# Nanobody design against a Vibrio DUF2799 domain-containing protein

Target, the Vibrio DUF2799 domain-containing protein: MKHLLLSLTFFVLAGCASQNDLPKTNDASVWETYGKDQAAQGHIELTKEQLIEQKSDINNEAVQAYHQGYMVGQNQYCSQNPSALGRSGEYYRGICDDIDPYFRKRYLDSSSDHARGM

Starting nanobody, numbered sequentially along the chain: QVQLVESGGGLVQAGGSLRLSCAASGFTFSSSNFGWYRQAPGKEREFVAAIGWSGGTTYYADSVKGRFTISRDNAKNTVYLQMNSLKPEDTAVYYCAVKIYDETRPRPSYIYWGQGTQVTVSS

Predicted structure:
Amino acid sequence: MKHLLLSLTFFVLAGCASQNDLPKTNDASVWETYGKDQAAQGHIELTKEQLIEQKSDINNEAVQAYHQGYMVGQNQYCSQNPSALGRSGEYYRGICDDIDPYFRKRYLDSSSDHARGM
Amino acid sequence: QVQLVESGGGLVQAGGSLRLSCAASGFTFSSSNFGWYRQAPGKEREFVAAIGWSGGTTYYADSVKGRFTISRDNAKNTVYLQMNSLKPEDTAVYYCAVKIYDETRPRPSYIYWGQGTQVTVSS
């Protein structure tokens, strides 16, 4: 929830409302791409219930495609150097915690160095 | 209870091939996403390959692309990693992992790990 609000803040100038970020279709290929892109940007995976809350007519095929695409994007995101991410000042939402338990520590160590070195 | 049991590891010469298996039980196999990870001595665990339940979605780390193939057999509840053109730097403990979606729990998914199987590639 907090992470969705943070994403809205970053899109203010573009006029992007978060309500329009979700696909309007039930096309599985569209949802697979959406899931992949969300994870590649570091966004937390949504549950089926959270997806239904934002798109009440989402079908099971779209939900499954979303989760499948999210897996691909998550592996891509978690393959980056966490120290570089921490030095960049980007916010880490924790999507790698279950895959690589050391990712957060390396990120935080580098975030402290970034802030201290500025 | 979720259980993943890897097998097929061993000693192989560089340029050789090896096939790992991951037998799964305690959950619905056909709706689960699987991955292979590896950890060499003194290094962090790294991603190797992943496969989705739809059967057409696979993803590979750049270091293994073209040499390794992940596959699944839903009838046998088993995930495979075919490793060809093996190099000494492929020496590691290889772990099977599964991502399970359970809407009754606080997270959208949970990841479970096998105990690992040793692969040693000699020059």
């Amino acid at each position: 929830m907090k992470h969705l609000l943070l994403s809205l803040t970053f899109f203010v100038l573009a006029g992007c409302a978060s309500q329009n970020d979700l696909p309007k279709t039930n096309d599985a290929s569209v949802w697979e791409t959406y899931g992949k892109d969300q994870a590649a940007q570091g966004h937390i995976e949504l549950t089926k219930e959270q997806l239904i809350e934002q798109k009440s007519d989402i079908n099971n095929e779209a939900v499954q495609a979303y989760h499948q695409g999210y897996m691909v994007g998550q592996n891509q995101y978690c393959s980056q150097n966490p120290s570089a991410l921490g030095r960049s000042g980007e916010y880490y939402r924790g999507i790698c915690d279950d895959i690589d338990p050391y990712f957060r520590k390396r990120y935080l160590d580098s975030s402290s160095d970034h802030a201290r070195g500025m | 209870q979720v259980q993943l049991v890897e097998s097929g590891g061993g000693l192989v010469q560089a340029g050789g091939s090896l096939r790992l298996s991951c037998a799964a039980s305690g959950f619905t196999f056909s709706s689960s996403n699987f991955g292979w990870y590896r950890q060499a001595p003194g290094k962090e665990r790294e991603f190797v390959a992943a496969i989705g339940w739809s059967g057409g979605t696979t993803y590979y780390a750049d270091s293994v692309k073209g040499r390794f193939t992940i596959s699944r057999d839903n009838a046998k509840n088993t995930v495979y990693l075919q490793m060809n053109s093996l190099k000494p730097e492929d020496t590691a403990v290889y772990y099977c992992a599964v991502k399970i979606y359970d809407e009754t729990r606080p997270r959208p998914s949970y990841i479970y790990w096998g105990q690992g199987t040793q692969v040693t590639v000699s020059s």

Every structure and binding outcome here came from computation rather than experiment.

## CDR2 and the target helix around Gln68

Round 1 tested p.Thr57Ile in the binder's CDR2, where threonine hydrogen-bonded to the target's Glu32 and Gln68 and packed against Gln68. Relative to the starting design, the swap was predicted to be neutral for binding, and it was not kept. Isoleucine packed against the target's Glu32, Gln68 and Val72, while binder Glu44 picked up a contact with target Tyr102. The added packing may have roughly repaid the lost hydrogen bonds.

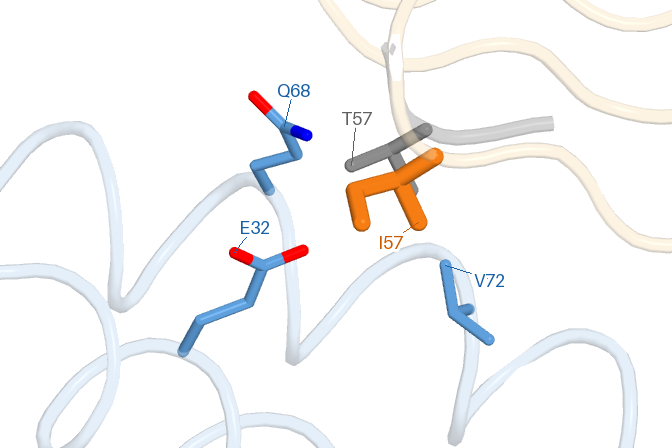
The p.Thr57Ile swap, with the old side chain in gray, the new one in orange, and target Glu32, Gln68 and Val72 in blue. Here and below, any dashes link polar atoms that lie close in one sampled model; the text counts only contacts that most of the models share.

In round 2, p.Trp53Gln replaced a CDR2 tryptophan that rested on the target's Gln64 and Gln68. The variant showed improved predicted binding and became the working design. Glutamine only grazed those residues, and binder Glu44 again met target Tyr102. The contacts did not explain the gain, though a smaller, polar side chain may have suited this glutamine-rich surface.

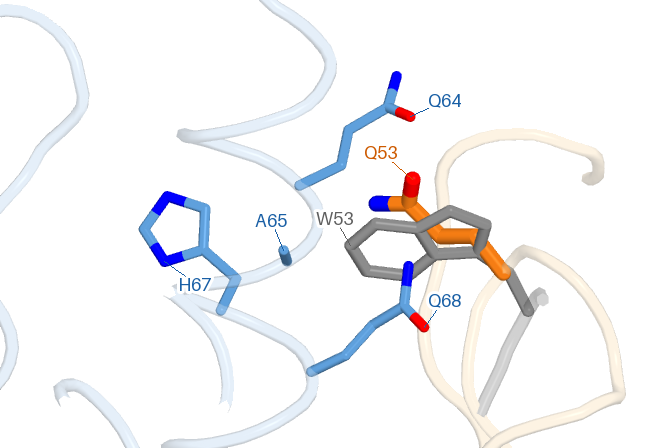
The p.Trp53Gln swap with target Gln64, Ala65, His67 and Gln68.

## CDR3 and the target loop around Glu45

Round 3 made p.Tyr101Ala in CDR3. The tyrosine hydrogen-bonded to the target's Glu45 and packed against both Glu45 and His67. The variant was predicted to bind far less strongly than the working design and was dropped. No reliable bound structure emerged. Alanine has neither ring nor hydroxyl, so it probably could not span the target's loop and helix as tyrosine had.

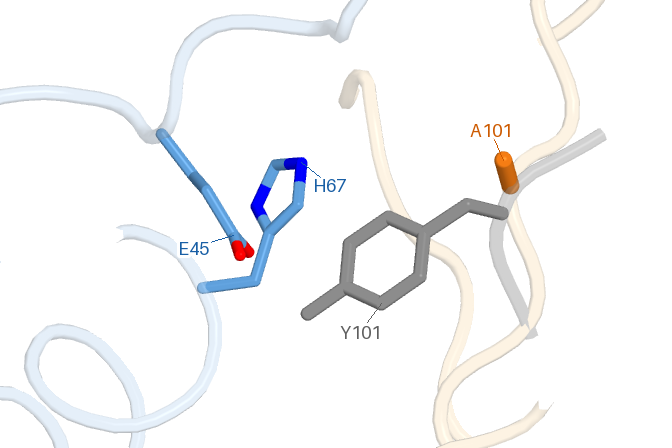
The p.Tyr101Ala swap with target Glu45 and His67.

Round 4 stayed in CDR3 with p.Pro108Tyr, at a proline lying against the target's Glu45 and Thr47. This variant probably bound much worse, according to the model, and was set aside. It could not be placed on the target with confidence. A large aromatic ring may have been too bulky so close to the target loop.

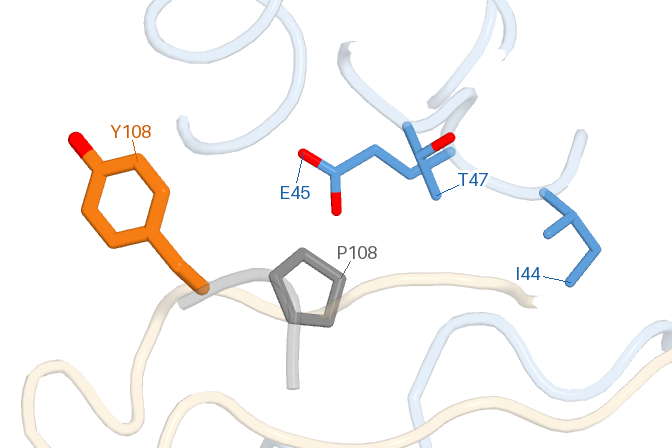
The p.Pro108Tyr swap with target Ile44, Glu45 and Thr47.

## CDR2 and CDR1 along the target helix

Round 5 introduced p.Ser54Asp in CDR2, where the working design's serine made only glancing contact with target Gln68. Modelled binding moved upward, and the swap was carried forward. Asp54 packed against Gln68 and hydrogen-bonded to it through both backbone and side chain. A carboxylate is a good acceptor for a glutamine amide, and it plausibly steadied this part of CDR2 on the helix.

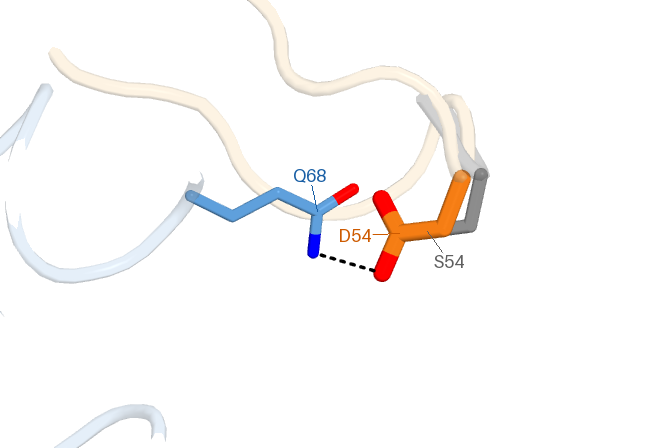
The p.Ser54Asp swap with target Gln68.

Round 6 evaluated p.Asn33Ile, at a CDR1 asparagine packed against target Met71. The computed verdict was favorable, and Ile33 joined Gln53 and Asp54 in the working design. Isoleucine covered the target's His67 as well as Met71. Elsewhere, binder Glu103 formed a salt bridge with target Lys48 and binder Pro108 reached target Leu46, although binder Gln53 stopped packing on target Gln68. A hydrocarbon side chain was likely a better partner than an amide for the nonpolar methionine.

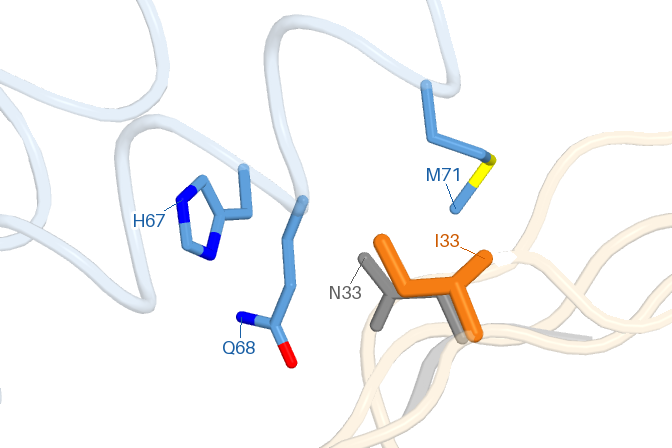
The p.Asn33Ile swap with target His67, Gln68 and Met71.

## CDR3 near the target's Thr47

In round 7, p.Pro106Tyr changed a CDR3 proline that only brushed target Thr47. The swap was predicted to be strongly detrimental relative to the working design and was discarded. Tyrosine found no lasting contact with the target. Binder Glu103 lost its salt bridge to target Lys48 and sat near the like-charged target Glu49. Proline restricts the backbone, so its role here may have been to shape CDR3 and position its neighbors.

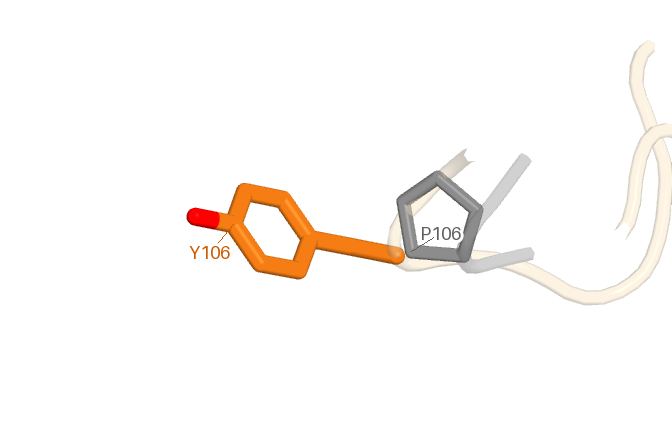
The p.Pro106Tyr swap, with no target residue near enough to be drawn.

## CDR2 from the target's Gln64 to Gln76

Round 8 tried p.Tyr59Trp, at a CDR2 tyrosine that lay across the target's Val72, Asn75 and Gln76. The variant showed reduced predicted binding and was not adopted. Tryptophan retained only the Val72 contact, and binder Thr57 no longer packed on target Gln68. The larger ring system apparently fitted this stretch of helix less well.

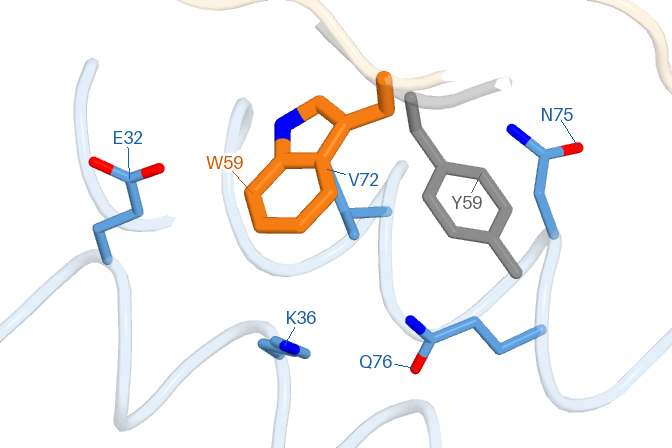
The p.Tyr59Trp swap with target Glu32, Lys36, Val72, Asn75 and Gln76.

Round 9 made p.Gly52Tyr at a CDR2 glycine in faint contact with the target's Gln68 and Met71. The variant was expected to bind far less strongly than the working design, which therefore stood. The prediction gave no trustworthy complex. Glycine may have let the loop approach the helix closely, leaving no room for a ring.

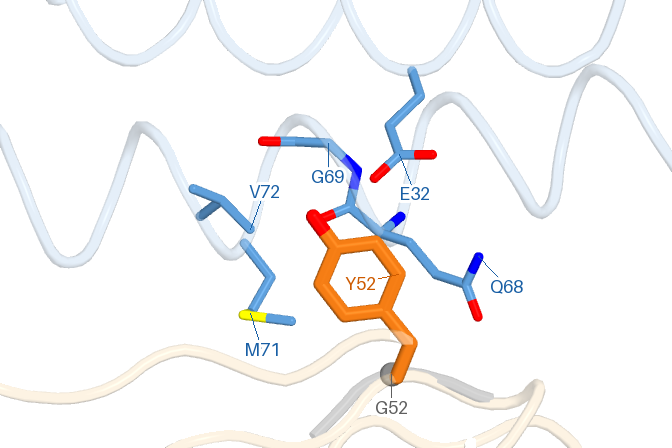
The p.Gly52Tyr variant laid onto the working design's pose, with target Glu32, Gln68, Gly69, Met71 and Val72.

In round 10, p.Gln53Trp restored the original CDR2 residue. By then, Gln53 packed on target Gln64, hydrogen-bonded to target His67 and used its backbone to bond to target Gln68. The model indicated that the variant probably bound worse, so glutamine stayed. Tryptophan packed on Gln64 and Gln68 without those hydrogen bonds, and neighboring binder Asp54 lost its backbone bond to Gln68. Together with round 2, this suggested that glutamine let CDR2 settle better against the polar surface.

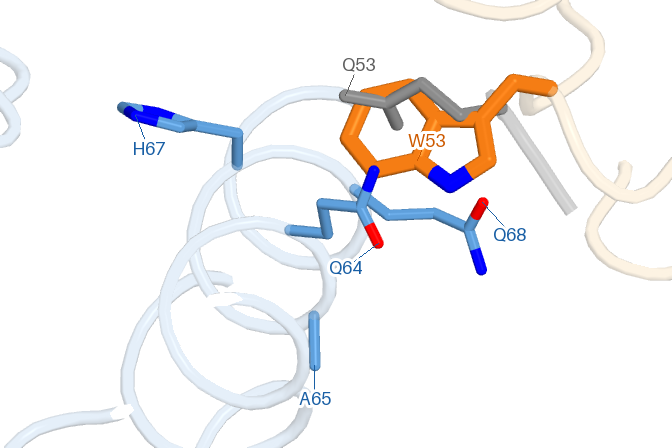
The p.Gln53Trp swap with target Gln64, Ala65, His67 and Gln68.

## CDR3 and CDR2 across the target's loop and helix

Round 11 returned to CDR3 with p.Pro108Asp. The proline now packed against the target's Glu45, Leu46 and Thr47. Modelled binding moved neither clearly up nor down, and proline was retained. Aspartate kept the Thr47 contact and hydrogen-bonded to the backbone of target Lys48. Binder Glu44 gained packing on target Arg106, while binder Ser109 lost its bond to target Glu45. Set beside round 4, this trade implied that compact size mattered more at position 108 than proline itself.

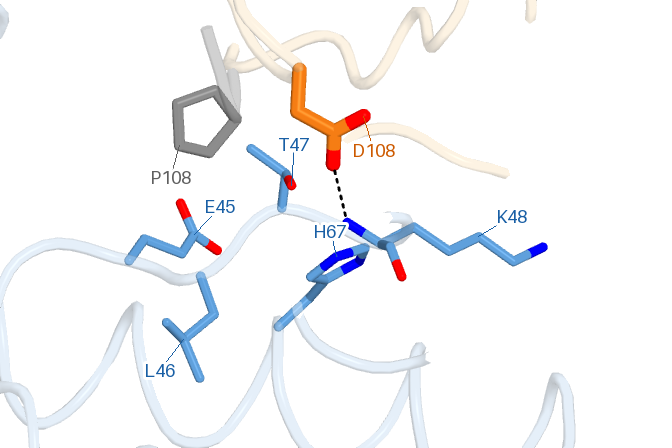
The p.Pro108Asp swap with target Glu45, Leu46, Thr47, Lys48 and His67.

Round 12 assessed p.Lys99Asn, at a CDR3 lysine that formed a salt bridge with target Glu45 and a hydrogen bond with target Gln74. The computed verdict was strongly unfavorable, and the swap was rejected. No dependable binding arrangement was found. Asparagine is shorter and uncharged, so it could not form the salt bridge and probably fell short of these partners.

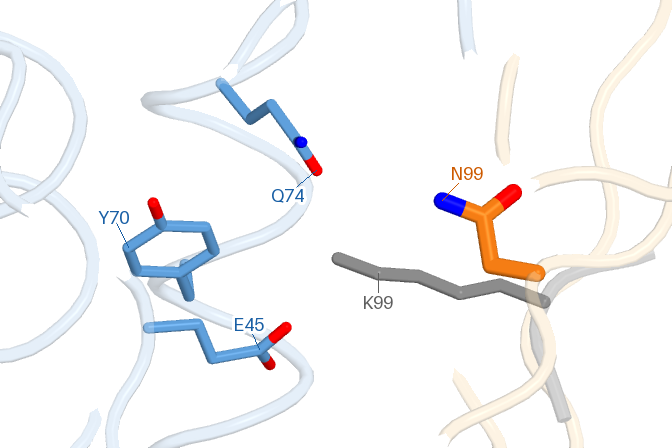
The p.Lys99Asn variant laid onto the working design's pose, with target Glu45, Tyr70 and Gln74.

Round 13 tested p.Asp54Trp in CDR2, where aspartate packed on target Gln68 and bonded to it through backbone and side chain. The swap was predicted to be highly detrimental and was left out. Tryptophan lost the hold on Gln68 and merely skimmed target Gln64. Binder Pro108 also came away from target Leu46, though binder Glu44 gained packing on target Arg106. Across serine, aspartate and tryptophan, the position seemed to reward a compact group that could accept a hydrogen bond firmly.

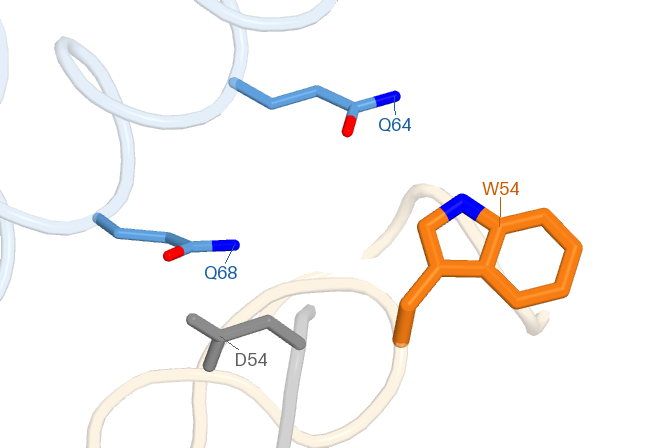
The p.Asp54Trp swap with target Gln64 and Gln68.

In round 14, p.Ser109His replaced a CDR3 serine hydrogen-bonded to target Glu45. The variant showed essentially unchanged predicted binding, and the working design kept its serine. Histidine preserved the bond and added packing on Glu45, but binder Arg107 lost its salt bridge to target Asp98. The gain and loss may have cancelled.

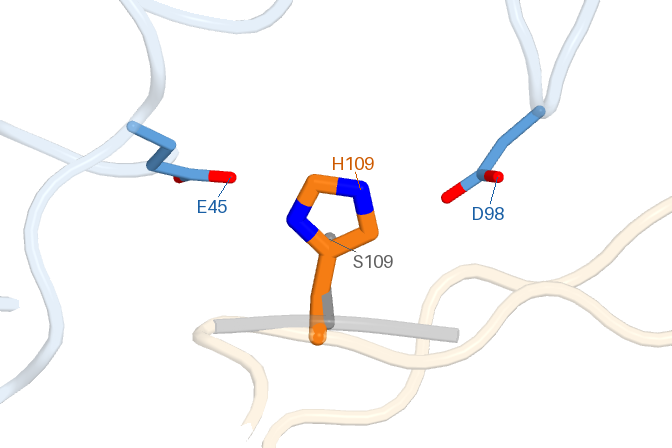
The p.Ser109His swap with target Glu45 and Asp98.

Round 15 made p.Tyr101Asn, at the CDR3 tyrosine that bonded to target Glu45 and packed between it and target His67. The variant was predicted to bind far less strongly than the working design and was not taken forward. As with alanine, the complex could not be modelled confidently. Asparagine can donate hydrogen bonds, so polarity alone seemed insufficient without tyrosine's reach and flat ring.

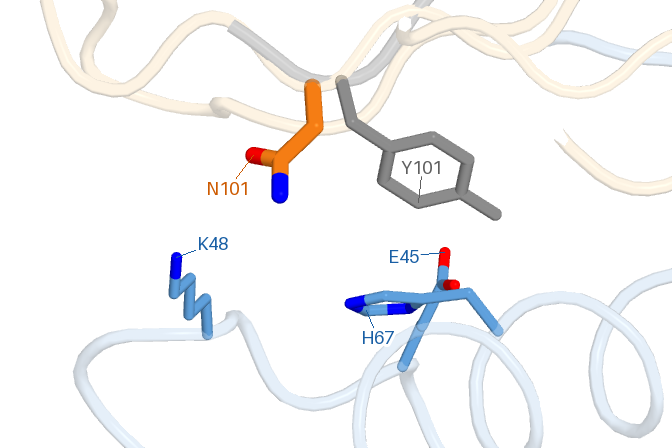
The p.Tyr101Asn swap with target Glu45, Lys48 and His67.

Round 16 introduced p.Tyr59Arg in CDR2, where tyrosine covered the target's Val72, Asn75 and Gln76. By the model's estimate, this variant probably bound much worse, and it was dropped. Its placement on the target remained uncertain. A flexible, charged side chain was likely a poor match for this uncharged patch. Taken with the tryptophan result, this pointed to a preference for a ring of tyrosine's size.

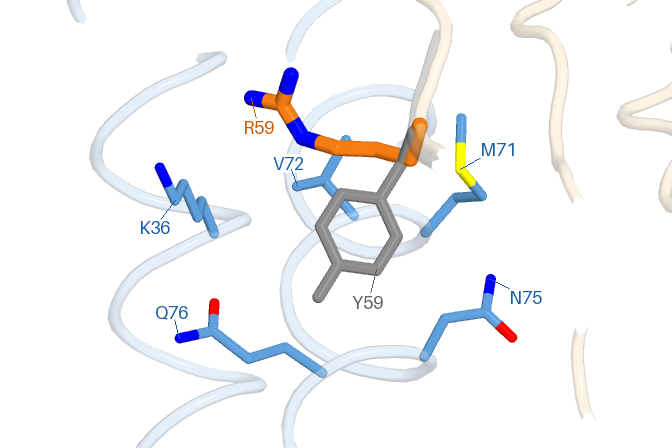
The p.Tyr59Arg variant laid onto the working design's pose, with target Lys36, Met71, Val72, Asn75 and Gln76.

Round 17 tried p.Lys99Met, at the CDR3 lysine paired with the target's Glu45 and Gln74. Modelled binding moved sharply downward, so lysine remained. No credible bound structure resulted. Methionine offers much of lysine's length and asparagine offers polarity, yet neither substituted for it, which suggested that the charged amine was the essential feature.

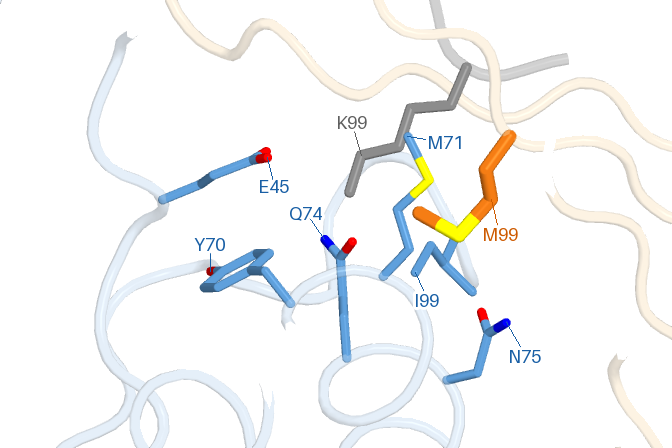
The p.Lys99Met swap with target Glu45, Tyr70, Met71, Gln74, Asn75 and Ile99.

## The whole interface

The best design overall came from round 6 and carried p.Asn33Ile, p.Trp53Gln and p.Ser54Asp. It was predicted to bind far better than the starting nanobody, with a confidently modelled interface.

Final sequence: QVQLVESGGGLVQAGGSLRLSCAASGFTFSSSIFGWYRQAPGKEREFVAAIGQDGGTTYYADSVKGRFTISRDNAKNTVYLQMNSLKPEDTAVYYCAVKIYDETRPRPSYIYWGQGTQVTVSS

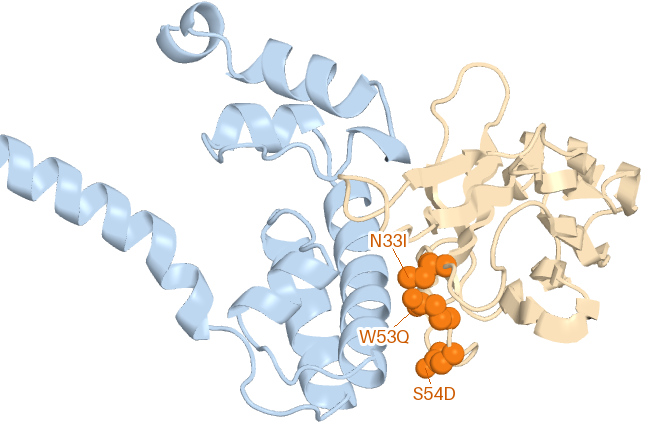
The final complex, with the target in pale blue, the binder in pale orange and the side chains that differ from the start as orange spheres.

Around target Glu45, the predictions favored a positive charge at binder position 99, also reaching target Gln74, and a tyrosine at 101, bridging to target His67. They allowed compact proline or aspartate at 108, and either serine or histidine as a hydrogen-bond donor at 109.

Along the target helix, they favored hydrophobic isoleucine at binder position 33 against Met71 and His67, polar glutamine at 53 and aspartate at 54 around Gln68, and tyrosine at 59 over Val72, Asn75 and Gln76. Position 57 accepted threonine or isoleucine. The final model also paired binder Glu44, Glu103 and Arg107 with target Arg106, Lys48 and Asp98, respectively, and set binder Tyr37 and Phe47 against target Asn75, though none of these residues was swapped.

The predictions argued against neutralizing binder Lys99, shrinking Tyr101, or exchanging Tyr59 for tryptophan or arginine. They also disfavored large aromatic side chains at binder positions 52, 53, 54, 106 and 108, including the lightly contacting Gly52 and Pro106, which probably served the fit and shape of their loops.